# Substitutions in a minibinder against a PH domain-containing protein

## The starting design

The starting design was a 74-residue minibinder, modelled with two helices and three strands set against a PH domain-containing protein from Pseudonocardiaceae.

Target sequence: MAPSRDEETAQWVAELTELAELYRSAEADGSAEAVSHAGWHAGALLGTTAANGRLLAYKDSGPEAECVFRAGERTLFNIMSGGYGSDTSERGFAVWSSRPGVLGAVDAGVSRLEVADADGVVVPADIVAHTFAVDVDLGPAPQTVDEVFAPWEPPELTVRVYGEGDVLRYEGPLLLT

Starting binder sequence: MNKQFVRQFLLDQGFPAENVTDEAIEKLAKILEEAERNPEATPEPGRYIEKEGYAIWPSTPSPGRKRIQIVKLR

The binder's third strand paired with a target strand, with backbone hydrogen bonds from I68 and I70 to target I79 and F77. Its first two strands covered the target helix bearing L19, L22, Y23 and A26. Its first helix lay against target R70, T75 and L76, while the following loop and second helix met a hydrophobic patch at target V145, V148 and F149.

All structures and effects on binding were computed by a predictive model rather than measured. Residues belong to the binder unless assigned to the target.

## Y54→E

The Y54→E mutant was predicted to be a weaker binder than the starting design. On the second strand, Y54 had rested against target L19 and L22, and a charged carboxylate is probably a poor cover for those leucines. The mutant could not be placed reliably, so its contacts were unknown. The start remained the working design.

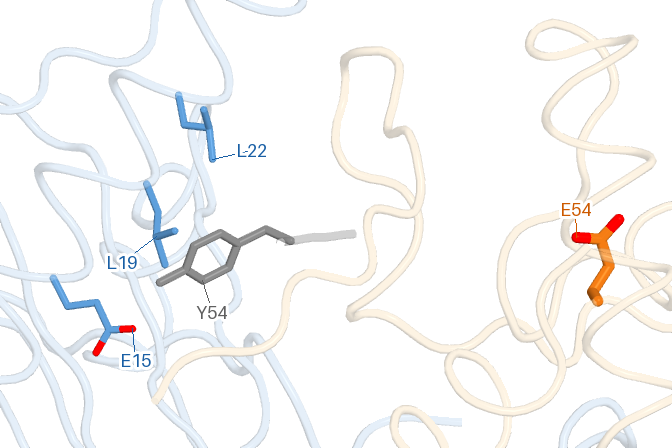
Y54→E laid onto the earlier pose, with the old side chain in gray, the new one in orange, and target E15, L19 and L22 in blue. Dashes in these pictures mark polar contacts in a single prediction; only those that persist from model to model count as bonds in the text.

## L32→W and P58→I

Together, L32→W and P58→I made the design bind far better in the prediction. On the second helix, L32 had made no steady contact, and W32 only grazed target F149. On the second strand, I58 lay against target Y23, as proline had. Elsewhere, hydrogen bonds formed to target T75, S81 and G82, while some packing was lost. Isoleucine generally suits a strand better than proline and may have steadied the sheet, but this mutant did not separate the substitutions. Both entered the working design.

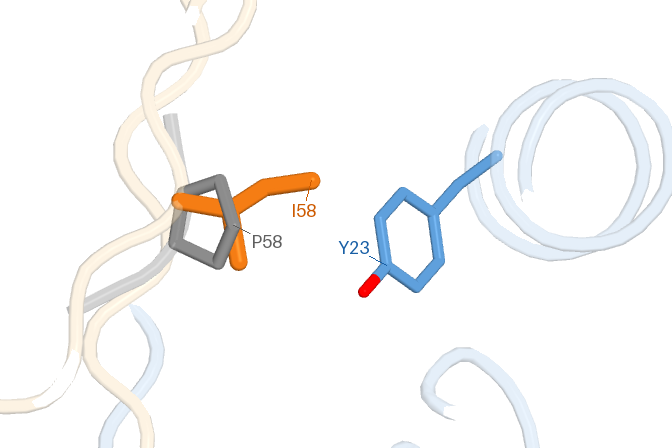
P58→I beside target Y23.

## D12→M and N19→S

Predicted binding was reduced after D12→M and N19→S. On the first helix, M12 preserved the aspartate's packing against target V68 and L76, but lost its salt bridge to target R70 and hydrogen bond to target T75. In the next loop, N19 had hydrogen-bonded to target Q143, which the shorter serine scarcely reached. Polar losses at either site could explain the result, and neither substitution was kept.

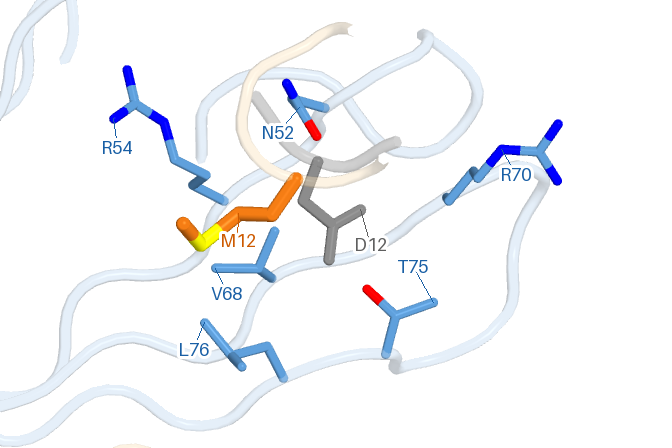
D12→M among target R54, V68, R70, T75 and L76.

## R65→P and I70→R

For R65→P with I70→R, the predicted outcome was a large loss of affinity. I70 had packed against target L19 and F77. Arginine lost both the packing and the backbone pairing with target F77, and brought a like charge near target R74. In the loop, P65 touched target M80 and Y84 but lacked the arginine's hydrogen bond to target G82, and neighbouring K66 lost its bonds to target S81. Disrupted backbone pairing was a likely cause, and the mutant was set aside.

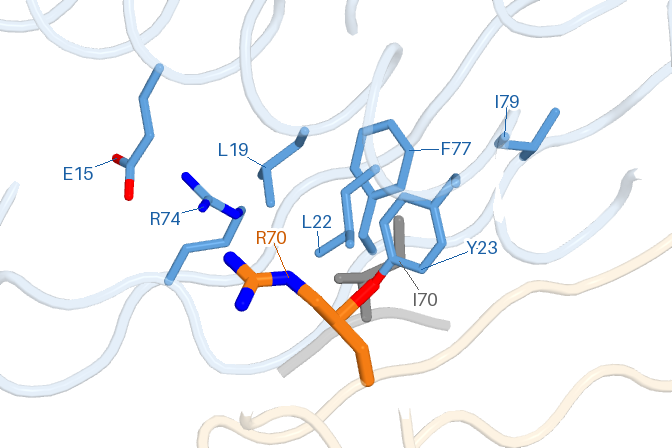
I70→R among target L19, R74, F77 and I79.

## K27→R and K66→P

Set against the working design, the mutant with K27→R and K66→P was a weaker binder in the model. On the second helix, R27 retained the lysine's packing against target V145 and salt bridge to target D146. P66 touched target A32 but gave up the backbone hydrogen bonds to target S81. Proline lacks an amide hydrogen and restricts the backbone, making it the more plausible cause. Neither substitution was carried forward.

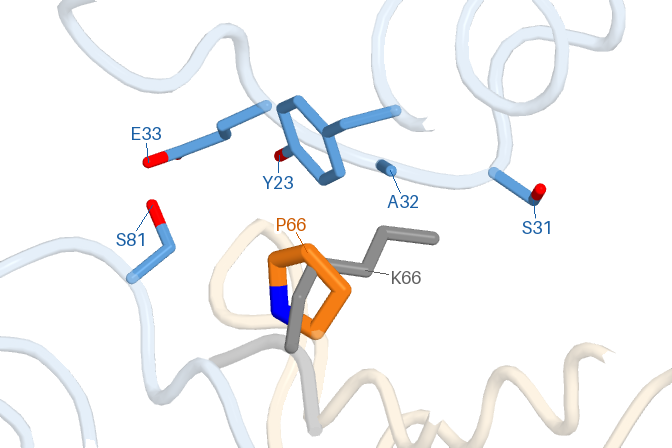
K66→P near target Y23, A32 and S81.

## A24→M and K66→R

A24→M and K66→R were predicted to make the design bind worse. On the second helix, A24 had only brushed target V145, whereas M24 packed against target T144 and V145. R66 kept the backbone pairing with target S81, lost the other hydrogen bond to it, and gained a salt bridge to target E27. Meanwhile, P16 and N19 lost contacts with target Q143, perhaps because methionine displaced their loop. The working design was unchanged.

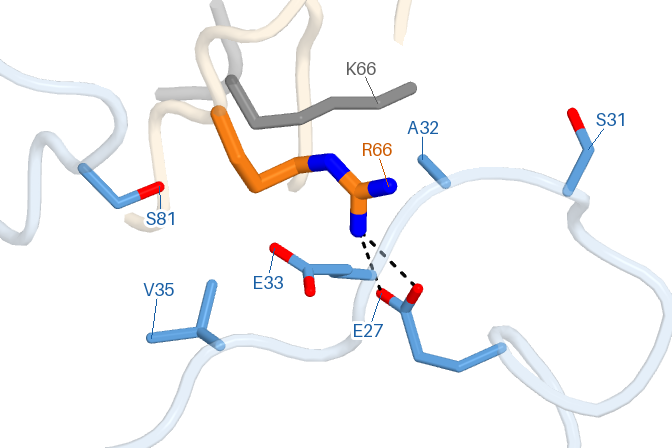
K66→R near target E27, A32 and S81.

## R47→L

Computed binding fell after R47→L. In the working design, this first-strand arginine formed salt bridges with target E27 and D29. Leucine found no steady partner, and packing by K51 and I58 against the target helix also diminished. This acidic part of the target appeared to prefer a long, positive side chain, and R47 was retained.

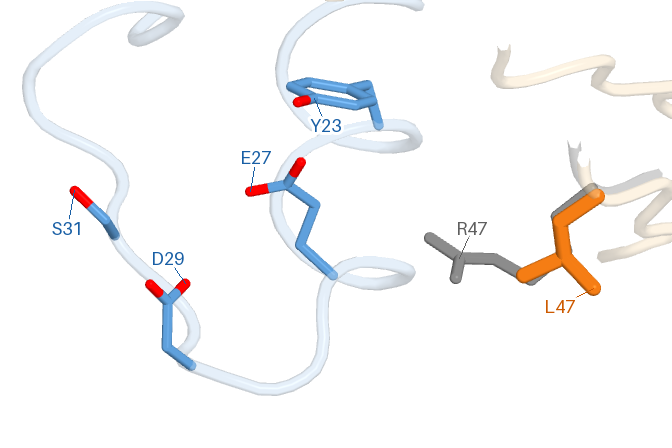
R47→L near target Y23, E27, D29 and S31.

## E52→R and R65→F

The prediction for E52→R with R65→F was little change in affinity. Both positions lay in loops. R52 leaned on target L22 as glutamate had, while F65 stayed against target Y84 and exchanged the hydrogen bond to target G82 for packing. These sites seemed to depend little on charge, although opposing effects could have cancelled. Neither substitution was adopted.

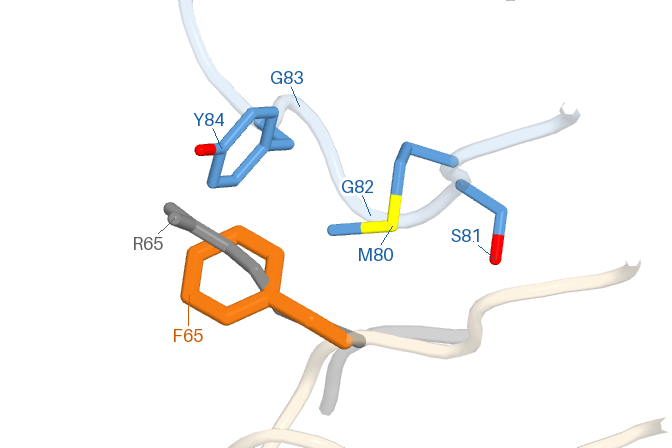
R65→F beside the target segment from M80 to Y84.

## K51→A and I70→V

The mutant carrying K51→A and I70→V was modelled as a far weaker binder than the working design. On the first strand, K51 had stretched across target L22 and A26, whereas alanine barely reached the latter. V70 kept its pairing and packing with target F77 but lost the isoleucine's contact with target L19. Both substitutions removed hydrocarbon from the same target helix, suggesting that strand pairing needed side-chain packing alongside it. Both were discarded.

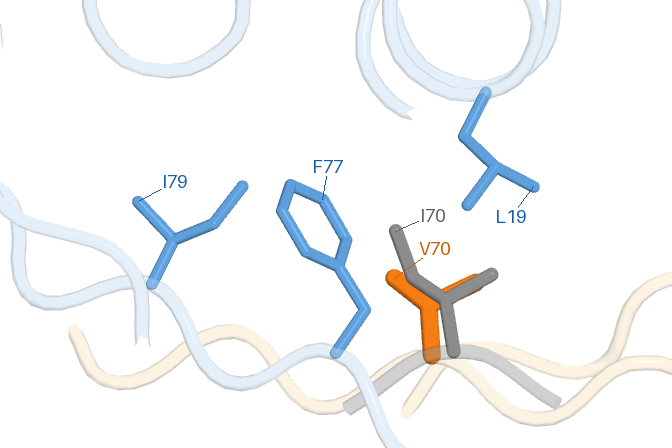
I70→V beside target L19, F77 and I79.

## Q8→E and L28→A

Q8→E and L28→A made the design bind better in the model. On the first helix, E8 kept the glutamine's hydrogen bond and packing with target T75 and added a salt bridge to target R70. On the second, A28 lost the leucine's contact with target V145 but still touched target F149. Elsewhere, F9 and L10 reached target F149 and V148, and D12 gained a salt bridge to target R54 while losing other contacts. Charge pairing, resettling of the helices or both may have helped. The mutant became the working design.

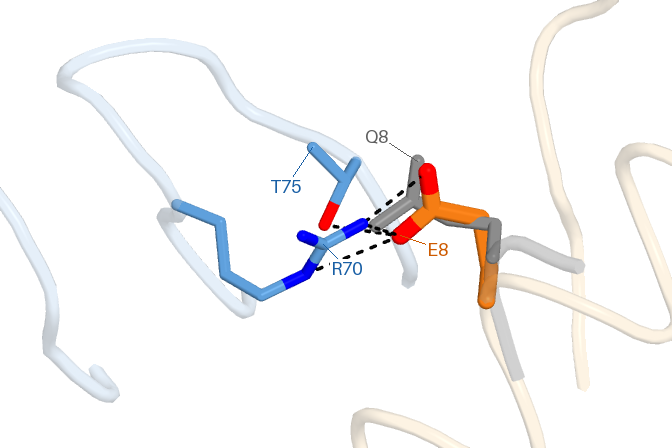
Q8→E beside target R70 and T75.

## K27→L and R67→T

Predicted binding was greatly reduced after K27→L and R67→T. L27 still touched target V145 but could not replace the lysine's salt bridge to target D146. On the third strand, R67 had lain against target M80, whereas threonine only skimmed target I79 and M80. Lost charge pairing and lost reach were both plausible causes, and neither substitution was kept.

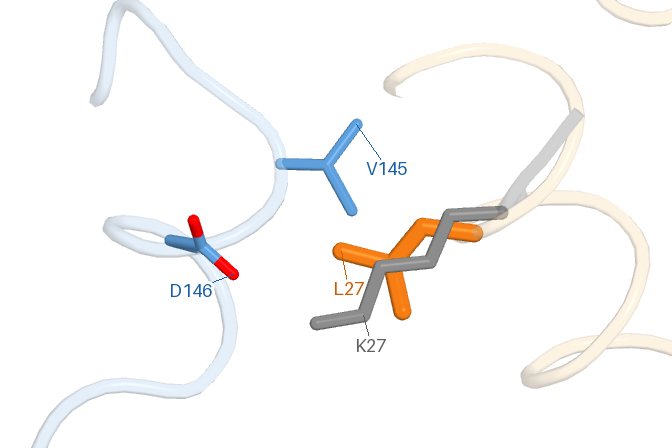
K27→L beside target V145 and D146, with the old binder laid onto the new pose.

## E44→F

For E44→F, the predicted outcome was essentially no change in affinity. The loop glutamate had no steady target contact, while phenylalanine reached target F149. Other binder residues already met that ring, which may be why the added contact brought no clear benefit. The working design kept E44.

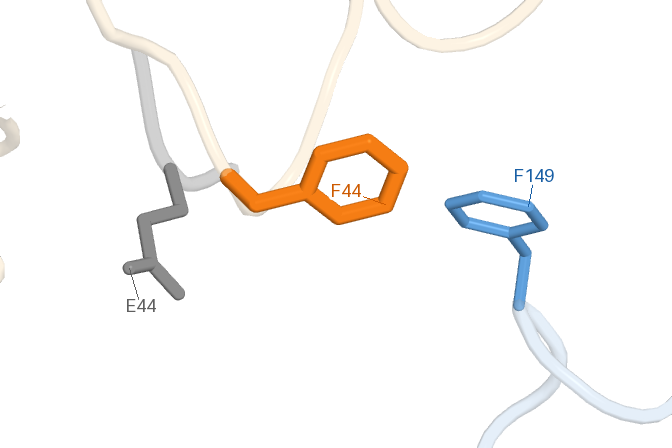
E44→F beside target F149.

## W32→L

Compared with the working design, the W32→L mutant was a stronger binder in the prediction. Tryptophan no longer held a steady target contact, whereas the restored leucine packed against target F149. Leucine had not done so at the start, so its fit may have depended on intervening changes such as nearby A28. The result also pointed to P58→I as the source of the earlier large gain, although the backgrounds differed. W32→L was carried forward.

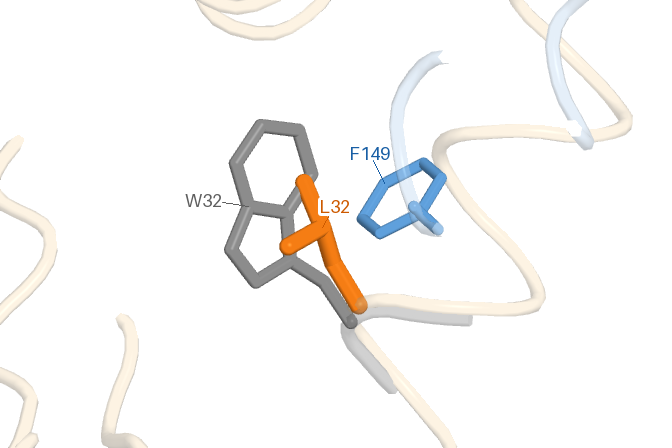
W32→L beside target F149.

## Q13→I and L32→W

Q13→I and L32→W were predicted to make the design bind far worse. On the first helix, I13 kept the packing against target V148 but lost a backbone-mediated hydrogen bond with target R99. W32 touched target F149 as leucine had, so its contacts explained little. Returning to tryptophan undid the preceding improvement, and Q13→I may have added to the cost. Neither was retained.

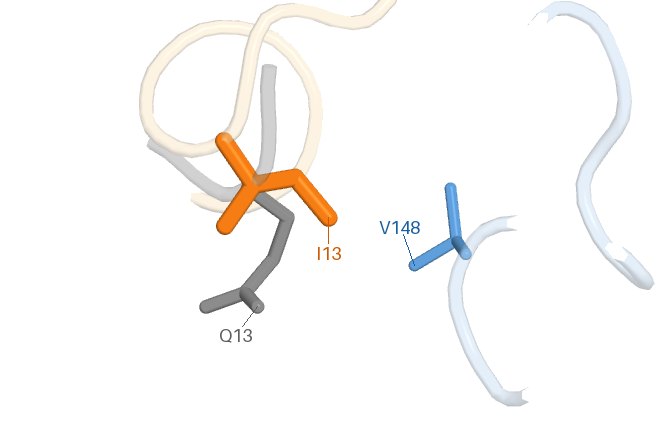
Q13→I beside target V148.

## R65→E and V71→L

Computed binding was about the same after R65→E and V71→L. E65 stayed against target Y84 but lost the hydrogen bond to target G82, again suggesting that this bond was dispensable. On the third strand, L71 kept the valine's contact with target L76 and also reached target T75. The working design was left as it was.

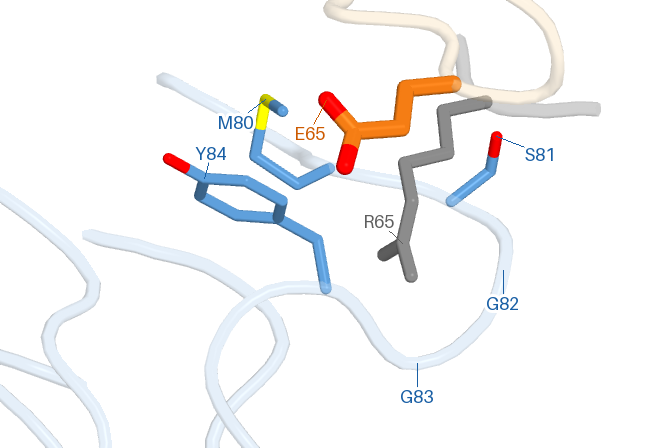
R65→E beside the target segment from M80 to Y84.

## The final design

The best design carried Q8→E, L28→A and P58→I. It was predicted to bind far better than the start, and its interface was modelled with confidence.

Final binder sequence: MNKQFVREFLLDQGFPAENVTDEAIEKAAKILEEAERNPEATPEPGRYIEKEGYAIWISTPSPGRKRIQIVKLR

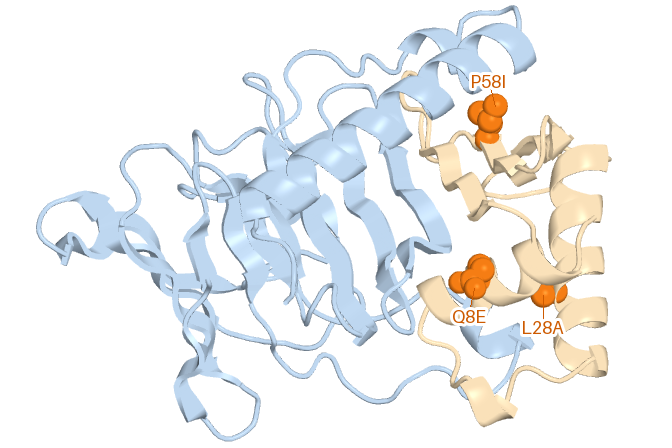
The final complex, with the target in pale blue, the binder in pale orange and the side chains that differ from the start as orange spheres.

## What the predictions favored

The predictions favored a binder whose backbone at K66, I68 and I70 paired with target S81, I79 and F77. Beside that pairing, target L19, L22 and A26 were best covered by substantial nonpolar surface, supplied by I70, Y54 and the long chain of K51. Isoleucine appeared preferable to proline at position 58, possibly through strand shape, since it held no steady target contact in the final complex. The patch at target V145, V148 and F149 was met by F9, L10, F15 and I31, together with a small A28 and leucine rather than tryptophan at position 32.

Around these surfaces, the favored designs matched charges, with acidic E8 and D12 facing target R70 and R54, and basic K27 and R47 facing target D146 and E27. Positions 44, 52, 65 and 71 accepted some changes without predicted gain.

The clearest changes to avoid were glutamate in place of Y54 and leucine in place of R47. Paired substitutions also argued, less directly, against proline at position 66, a shorter or charged residue at position 70, trimming K51 or R67, and giving up the polar contacts of D12, Q13, N19 or K27.